We start with a nanobody designed against LolA, a bacterial cell envelope biogenesis protein.

Here is the nanobody: EVQLVESGGGLVQPGGSLRLSCAASGFTFPYLLDSWVRQAPGKGLEWVATIYAGGGEIDYVDSVKGRFTISRDNAKKSLYLQMNSLRAEDTAVYYCAKLVPGPFLTFYRGQGTLVTVSS

And here is its target: MTIRIFTIFLLLLFTATYGYSQDSQISEKTRTDLNAVLSRLEKNMSGIKTIKTDFIQEKELAVFKQKIVLKGSVYIEKPSRLAWHVYSPVKYVMIMSEDTISQWDEDTGRVQKISLSKNPAFEAVIGQMSIWFSGSYSSLLKDYEISLLREKPASLKFTPKPATLAGNVIKSVTVDFRKDEQYINRIFIEEKGGDTTSLLFVNTRLNIPLEASAWKAGPSKE

Here is the predicted structure of the unmutated complex.
Amino acid sequence: MTIRIFTIFLLLLFTATYGYSQDSQISEKTRTDLNAVLSRLEKNMSGIKTIKTDFIQEKELAVFKQKIVLKGSVYIEKPSRLAWHVYSPVKYVMIMSEDTISQWDEDTGRVQKISLSKNPAFEAVIGQMSIWFSGSYSSLLKDYEISLLREKPASLKFTPKPATLAGNVIKSVTVDFRKDEQYINRIFIEEKGGDTTSLLFVNTRLNIPLEASAWKAGPSKE
Amino acid sequence: EVQLVESGGGLVQPGGSLRLSCAASGFTFPYLLDSWVRQAPGKGLEWVATIYAGGGEIDYVDSVKGRFTISRDNAKKSLYLQMNSLRAEDTAVYYCAKLVPGPFLTFYRGQGTLVTVSS
């Protein structure tokens, strides 16, 4: 079977989550608390025009029993530009704007450009990651059930609804906020196959001018 | 679209050698690491070897150390596994696997190539 998209197909064969039930549905008070928290968070995040934050990303590969640690920086300029810079263990830059991804890596030393509209698999996965990083969480309600794990500082758990594309891959996404709730502290992703990803955000700067080098698909500076 | 194609499998006697290759075709992404994994009949996936991008570190599962060598040709975007001193327990479908950077770190795997070690 030829792998056509970025997601490993065979991990989906064991997606049954029969031990987790919607019988624990959110009570009227819990639903009201969730809506109030979401409204507060989106109001706070809507005032953000630019984001610069460092990250530590850890991927645990259940089948391989390996842990991959990446370090880098994310730059977001709303409404539509995101730059993902990896500095360790290899140097990699990805820049997403409107319809285009530009990427560079130190192994090739070349810039590749990708049209999102001509590559639906890229658009479906990569084109939406700004939602997770920039706080438009209510837009996820059509595809996710959202649970409030902690009211303050907010911690939100997103569980894909049945029969969604996300539900074929993702078991859950947890977003933890900083004590001041001005930005996220951590995103934790659990995949159906047992792999996990943790993104820890550190040294976050909001509403500052972003350096021109953030938008260069080429060798990165630290 | 990206395709990963493994080749070089076959039937070999115990003590023999094979060289597996993995080629990427279509649109190519940068990779954080390249790995070989295998699945013996009736068993789960087992990690075999990893080579990291950027002139990278190499790791092997203990059972293949000293017998298998992973290597990469960056100009050809090809991954190799030289397998020497093959044993019956090395019989498996071997897959190349590539980890692509990004917020969700995507792991790609090909269709595999069968290695049978039998007298």
């Amino acid at each position: 079977m030829t792998i056509r998209i970025f997601t490993i197909f065979l991990l989906l064969l064991f997606t049954a989550t029969y031990g987790y039930s919607q019988d624990s549905q959110i009570s009227e008070k819990t639903r009201t608390d969730l809506n109030a928290v979401l409204s507060r968070l989106e109001k706070n995040m809507s005032g953000i025009k630019t984001i610069k934050t460092d990250f530590i990303q850890e991927k645990e590969l259940a089948v391989f029993k390996q842990k991959i640690v990446l370090k880098g920086s994310v730059y977001i300029e709303k409404p539509s530009r995101l730059a993902w810079h990896v500095y360790s263990p290899v140097k990699y830059v990805m820049i997403m704007s409107e319809d285009t991804i530009s990427q560079w890596d130190e192994d090739t030393g070349r810039v590749q450009k990708i049209s999102l509209s001509k590559n639906p698999a890229f658009e479906a996965v990569i084109g939406q990651m700004s939602i997770w990083f920039s706080g438009s969480y209510s837009s996820l309600l059509k595809d996710y059930e959202i649970s409030l794990l902690r009211e303050k500082p907010a911690s939100l758990k997103f569980t894909p609804k049945p029969a969604t594309l996300a539900g074929n891959v993702i078991k859950s996404v947890t977003v933890d906020f900083r004590k001041d709730e001005q930005y996220i502290n951590r995103i934790f992703i659990e995949e159906k196959g047992g792999d996990t990803t943790s993104l820890l955000f550190v040294n976050t700067r909001l509403n500052i001018p972003l350096e021109a080098s953030a938008w260069k698909a080429g060798p990165s500076k630290e | 679209e990206v395709q990963l194609v493994e080749s070089g499998g076959g039937l070999v006697q115990p003590g023999g050698s094979l060289r597996l290759s993995c080629a990427a075709s279509g649109f190519t992404f940068p990779y954080l690491l390249d790995s070989w994994v295998r699945q013996a009949p009736g068993k789960g996936l087992e990690w075999v070897a990893t080579i990291y991008a950027g002139g990278g570190e190499i790791d092997y599962v203990d059972s293949v150390k000293g017998r298998f060598t992973i290597s990469r040709d960056n100009a050809k975007k090809s991954l190799y596994l030289q397998m020497n001193s093959l044993r019956a327990e090395d019989t498996a479908v071997y897959y190349c696997a590539k980890l692509v950077p990004g917020p969700f770190l995507t792991f790609y795997r090909g269709q595999g190539t069968l290695v049978t070690v039998s007298s």

Every structure and binding effect we discuss is computed, and however plausible, none has been measured. Numbering runs sequentially along each chain, without an antibody scheme.

The nanobody's CDR3 loop sets Pro103 and Phe104 among LolA's hydrophobic Met129, Trp132, Phe133 and Ile189, while its backbone hydrogen-bonds to LolA's Gln57 and Lys59. In CDR1, Phe27 and Phe29 lean on the target's Phe122. Framework residues Val37, Leu45 and Trp47 cover the target's Val63 and Phe64. This is our initial working design.

## Round 1

We try Ala53→Tyr + Leu105→Tyr, and predicted binding is weaker. Ala53, in CDR2, lay against LolA's Val90, and Leu105, in CDR3, against LolA's Gln57, Lys59 and Leu70. The rings may be too bulky, but the variant cannot be placed reliably, so that is a guess. We keep the original.

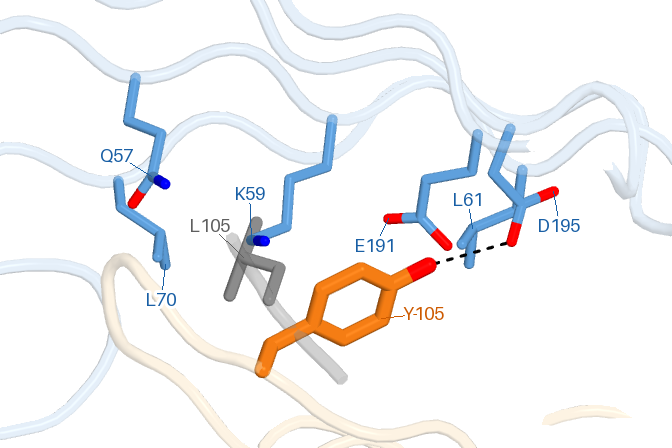
Leu105→Tyr near LolA's Gln57, Lys59 and Leu70, with the old side chain gray, the new one orange and target residues blue. Here and below, any dashes link polar atoms that lie close in one sampled model; only those that persist from model to model count as bonds in the text.

## Round 2

Leu105→Gly alone ranks about the same, so the working design stands. Glycine gives up leucine's packing and only grazes LolA's Lys59. Elsewhere, CDR2 loses contacts while the binder's Leu33 gains LolA's Phe64. Apparently this side chain is dispensable, despite everything it touches.

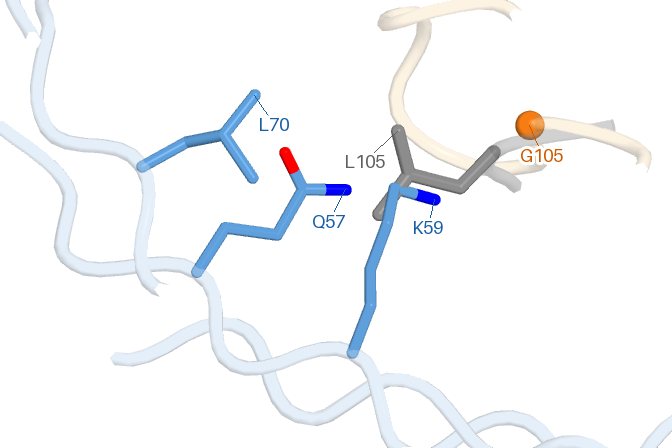
Leu105→Gly beside LolA's Gln57, Lys59 and Leu70.

## Round 3

Phe29→Ile + Pro103→Tyr + Tyr108→Val is predicted to bind worse. Phe29 rested on LolA's Phe122, Pro103 on LolA's Met129 and Phe133, and Tyr108 had no lasting partner. Losing the compact, rigid proline could disrupt CDR3, but with combined changes and no trustworthy pose, we cannot assign blame.

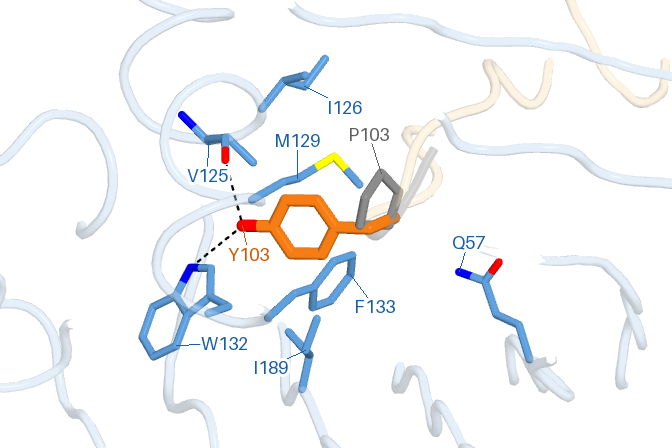
Pro103→Tyr among LolA's Gln57, Met129 and Phe133.

## Round 4

Phe29→Pro + Phe107→Leu comes out ahead in the prediction. Proline leaves LolA's Phe122 and just brushes its Gln103, while leucine, in CDR3, keeps the old contact with LolA's Phe64.

The nanobody shifts. Its Phe27 reaches LolA's Gln103, its Ser35 meets LolA's Phe64, and its Tyr52 hydrogen-bonds to LolA's Gln66, although CDR2 releases the target's Val90 and Asp107. Smaller side chains may permit a better overall seating. We carry both forward.

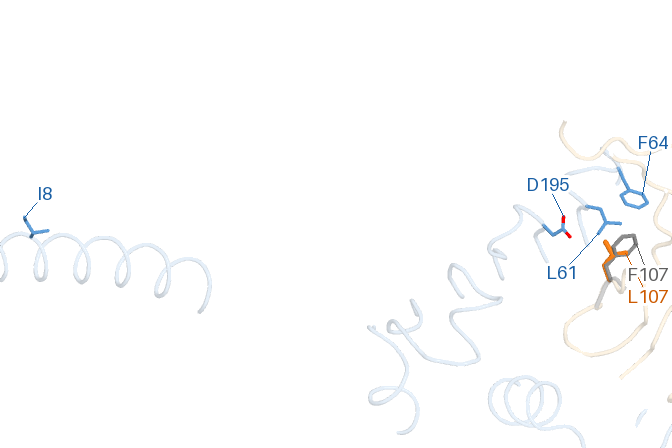
Phe107→Leu next to LolA's Leu61 and Phe64.

## Round 5

Pro30→Ala + Pro101→Leu + Leu105→Gly is predicted to improve binding. Alanine keeps the contact with LolA's Tyr92 but drops its Asp105. Leu101 spans the target's Val90 and Tyr92, where proline reached only the tyrosine. Gly105 sheds side-chain packing yet preserves the backbone hydrogen bond to LolA's Lys59, and the binder's Gly54 regains its bond to LolA's Asp107.

Leu101's longer hydrophobic reach may help, though it is not tested alone. All three changes enter the working design.

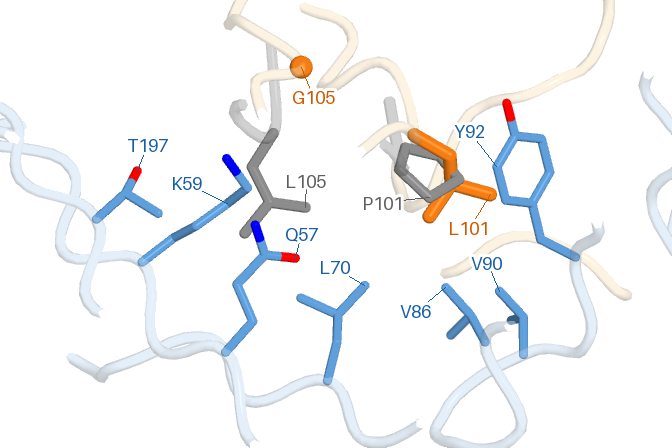
Leu105→Gly and Pro101→Leu with LolA's Lys59, Leu70, Val90 and Tyr92.

## Round 6

With Tyr108→Phe, predicted binding is essentially unchanged. Neither ring at this CDR3 position holds a contact with LolA, so the hydroxyl presumably matters little. Tyrosine stays.

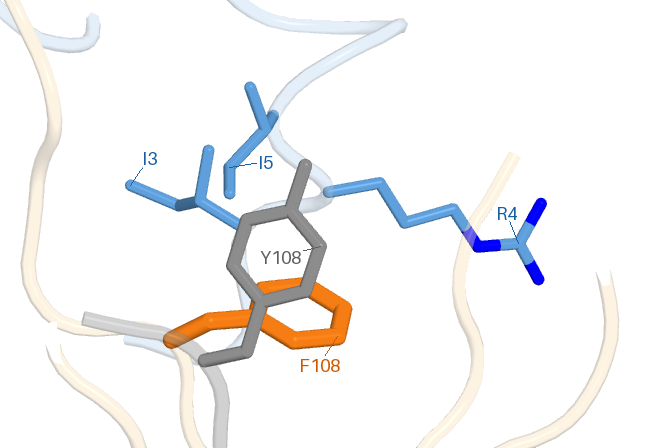
Tyr108→Phe with LolA's Ile3, Arg4 and Ile5.

## Round 7

Pro29→Asn + Leu101→Asp + Phe104→Trp ranks worse. Asparagine picks up LolA's Phe122, but aspartate loses LolA's Val90, and tryptophan loses LolA's Phe133. A charge in leucine's hydrophobic site is probably costly, and the larger ring may fit less neatly. We keep none of them.

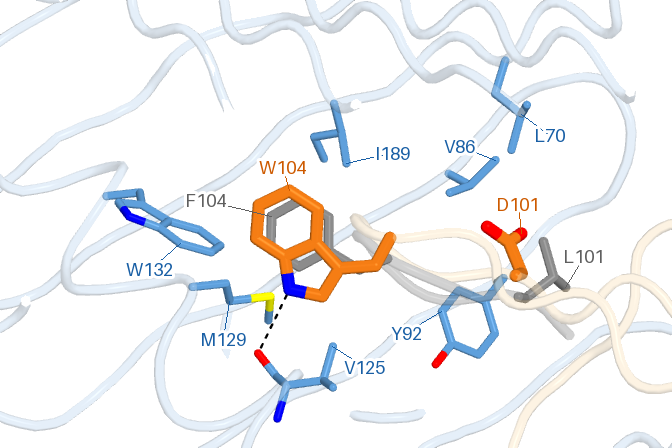
Phe104→Trp and Leu101→Asp among LolA's Tyr92, Met129, Trp132 and Ile189.

## Round 8

Thr28→Ile + Tyr31→Lys + Leu32→Glu, all in CDR1, is predicted to bind far worse. Isoleucine loses threonine's faint contacts. Lysine forms a salt bridge with LolA's Asp107, which tyrosine only skimmed. Glutamate, however, abandons leucine's patch on the target, Leu70, Pro89 and Val90, and backbone bonds from CDR2 and CDR3 disappear too. The salt bridge apparently cannot repay these losses.

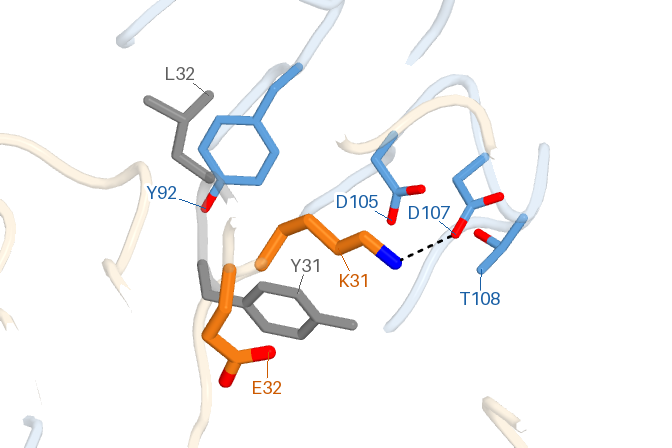
Leu32→Glu and Tyr31→Lys near LolA's Tyr92, Asp105 and Asp107, with the old binder overlaid on the new pose.

## Round 9

Tyr52→Met + Gly54→His + Gly55→His comes out level in the prediction. His54 trades glycine's backbone bond to LolA's Asp107 for a hydrogen bond to its Glu106 and packing against its Val90. The other two CDR2 positions lose only glancing contacts. It looks like an even exchange, and we do not adopt it.

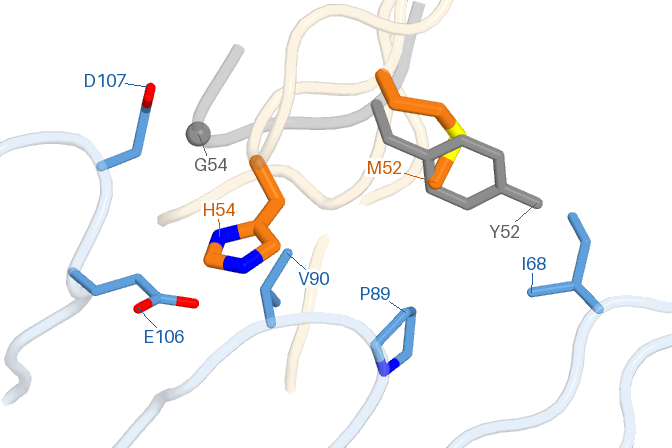
Gly54→His and Tyr52→Met beside LolA's Ile68, Val90, Glu106 and Asp107.

## Round 10

Thr28→Asp makes little difference to predicted binding. Both side chains merely brush LolA's Gln112. The binder's Lys77 gains a salt bridge to LolA's Asp105, while CDR3 loses a bond to LolA's Gln57 and packing against its Trp132. These may cancel, and we keep threonine.

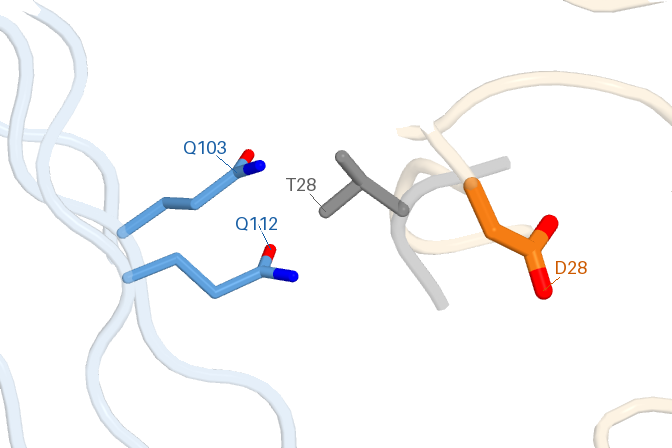
Thr28→Asp near LolA's Gln103 and Gln112.

## Round 11

Val100→Ser is predicted to bind better. Neither residue has a persistent target contact, so look at the CDR3 neighbours. Leu101 gains packing against LolA's Leu70 and a backbone hydrogen bond to its Trp84. The backbone bond to LolA's Gln57 passes from the binder's Pro103 to Phe104.

Valine's branched side chain restricts the backbone, so serine may let the loop settle more comfortably. It joins the working design.

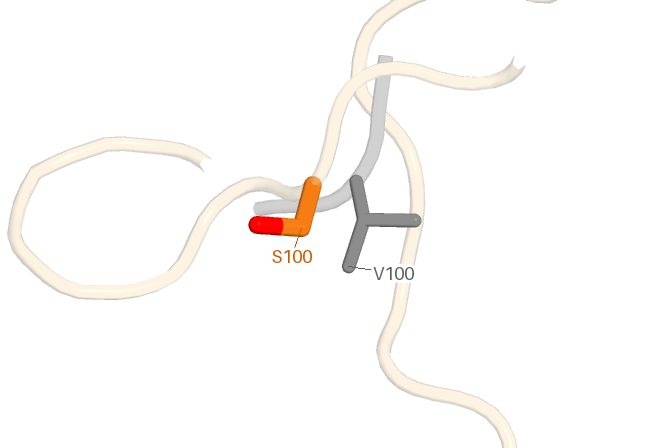
Val100→Ser, with no target residue near enough to draw.

## Round 12

Pro103→Asn is predicted to impair binding. Proline nestled among LolA's Trp84, Met94, Met129 and Phe133, whereas asparagine meets only its Ile126. The binder's Phe27, Thr28 and Leu101 lose contacts as well. This single change suggests that the site favors proline's nonpolar ring, its rigidity, or both.

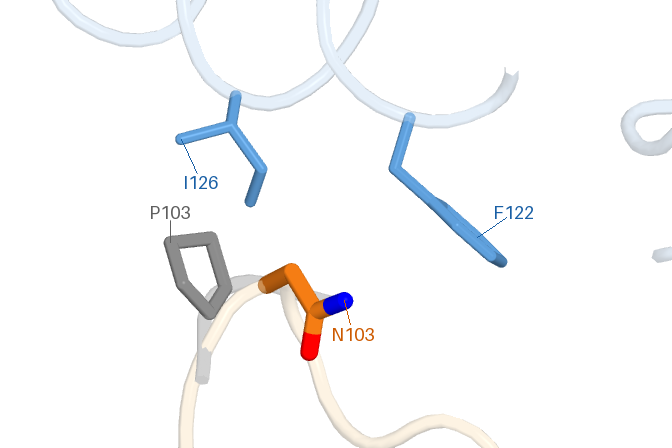
Pro103→Asn near LolA's Phe122 and Ile126, with the old binder superimposed on the new pose.

## Round 13

Tyr52→Ser + Gly56→Arg comes out behind in the prediction. Tyrosine hydrogen-bonded to LolA's Gln66, and serine is probably too short to reach. Arginine, like the glycine it replaces, finds no stable partner. The lost bond is a plausible cause, though lost CDR2 flexibility could also matter.

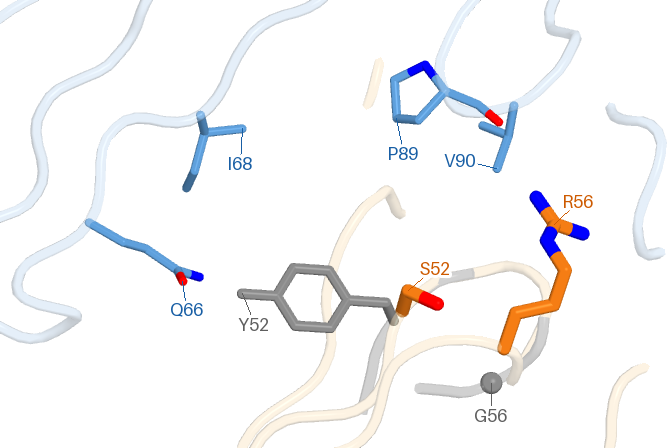
Tyr52→Ser and Gly56→Arg with LolA's Gln66, Ile68, Pro89 and Val90.

## Round 14

After Gly102→Phe + Phe104→Tyr + Gly105→Leu, predicted binding is weaker. Phe102 reaches LolA's Met94, Phe122, Val125 and Ile126, where glycine touched little, and Leu105 recovers its original packing. But Tyr104 loses the backbone bonds to LolA's Gln57 and Lys59, along with its Phe133 and Ile187. Added bulk may displace the loop, or the hydroxyl may suit these oily surroundings poorly. The working design stands.

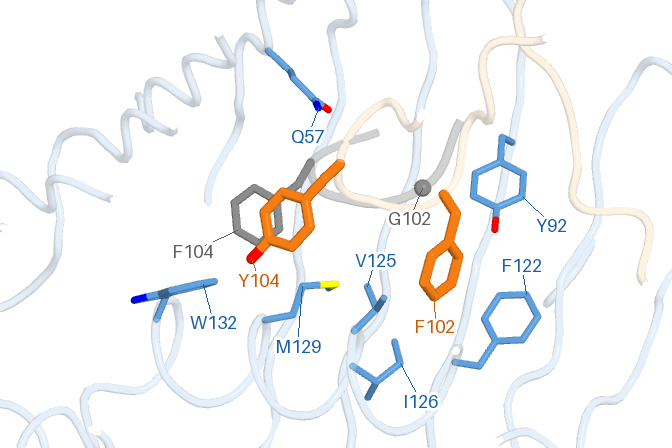
Phe104→Tyr and Gly102→Phe among LolA's Gln57, Phe122, Val125 and Met129.

## Round 15

Ser35→Arg + Gly54→Ala ranks far worse. Arginine keeps serine's contact with LolA's Phe64 and adds a hydrogen bond to its Gln66. Alanine swaps the backbone bond to LolA's Asp107 for packing against its Val90. These contacts do not explain so large a drop, especially as round 9 lost that same bond without penalty. Burying a long, charged side chain is one possibility.

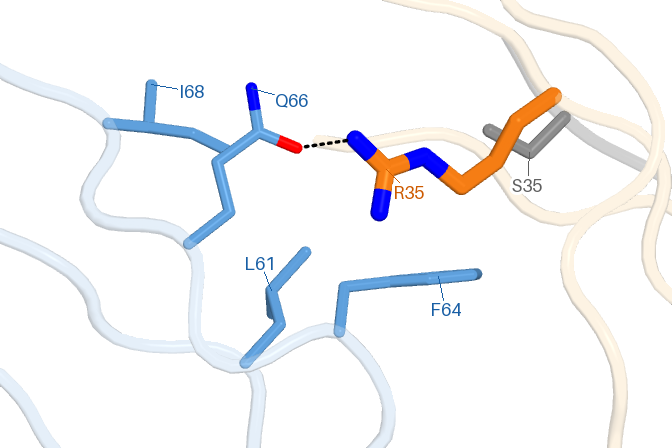
Ser35→Arg beside LolA's Phe64, Gln66 and Ile68.

## Round 16

Ala30→Gln + Gly105→Glu is predicted to bind worse. Glutamine adds a hydrogen bond to LolA's Asp105, which alanine simply lay against. Glutamate bonds to LolA's Gln57 but loses the backbone bond to its Lys59. The nanobody moves, breaking the bonds from its Thr28 and Tyr52 to LolA's Gln103 and Gln66. The new polar contacts seem to cost the established fit.

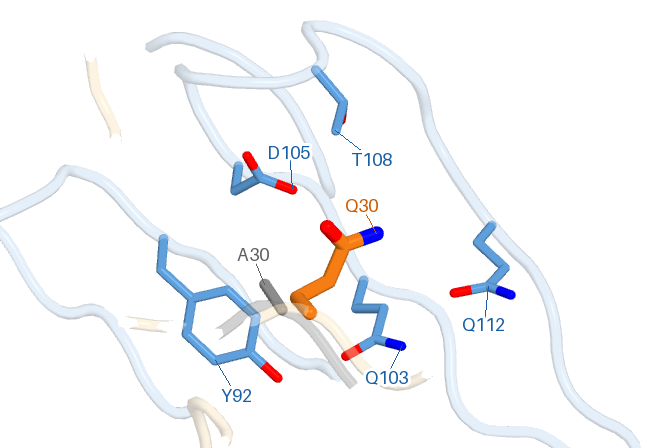
Ala30→Gln near LolA's Tyr92, Gln103 and Asp105.

## Round 17

Phe27→Trp + Pro29→His leaves predicted binding about where it was. Tryptophan covers the same target residues as phenylalanine: Gln103, Ile114 and Phe122. Histidine exchanges proline's light touch on LolA's Gln103 for packing against its Phe122. Larger rings appear to add little here, and we take neither.

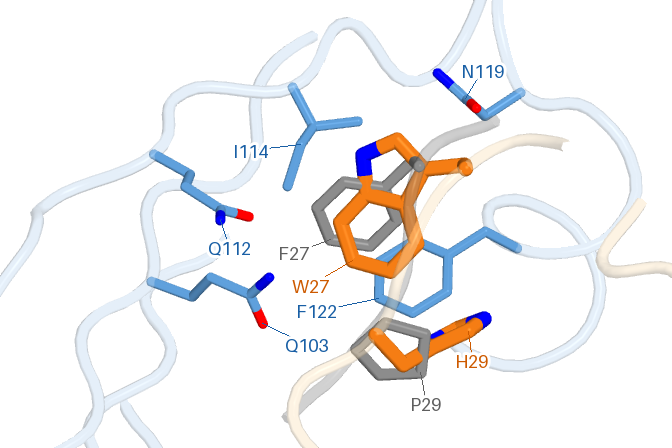
Phe27→Trp and Pro29→His against LolA's Gln103, Ile114 and Phe122.

## What LolA asks of a binder

The best design is the one from round 11, which ranks far better than the start. It carries Phe29→Pro + Pro30→Ala + Val100→Ser + Pro101→Leu + Leu105→Gly + Phe107→Leu, and its interface is predicted with moderate confidence.

Here is its sequence: EVQLVESGGGLVQPGGSLRLSCAASGFTPAYLLDSWVRQAPGKGLEWVATIYAGGGEIDYVDSVKGRFTISRDNAKKSLYLQMNSLRAEDTAVYYCAKLSLGPFGTLYRGQGTLVTVSS

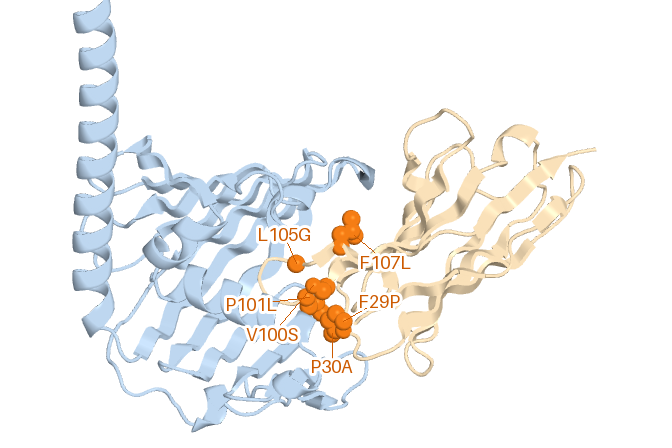
The whole final complex, with LolA pale blue, the nanobody pale orange and side chains that differ from the start as orange spheres.

The predictions favor a CDR3 that combines hydrophobic packing with backbone hydrogen bonds. That means leucine at 101 against LolA's Leu70, Val90 and Tyr92, proline at 103 against its Trp84, Met94, Met129 and Phe133, and phenylalanine at 104 reaching its Ile187, Ile189 and Leu199. Small residues at 100, 102 and 105 may help the backbone meet the target's Gln57, Lys59 and Trp84.

Around that loop, they favor an aromatic residue at binder position 27, leucine at 32, a small residue at 35, and tyrosine at 52 to reach LolA's Gln66. The hydrophobic framework, never varied here, still covers the target's Val63 and Phe64.

Most warnings come from combined changes, so hold them loosely. The predictions discourage charge at binder positions 32, 35, 101 and 105, replacing Pro103, and enlarging Phe104. Above all, they disfavor gaining a polar contact at the expense of the hydrophobic fit and backbone bonds already in place.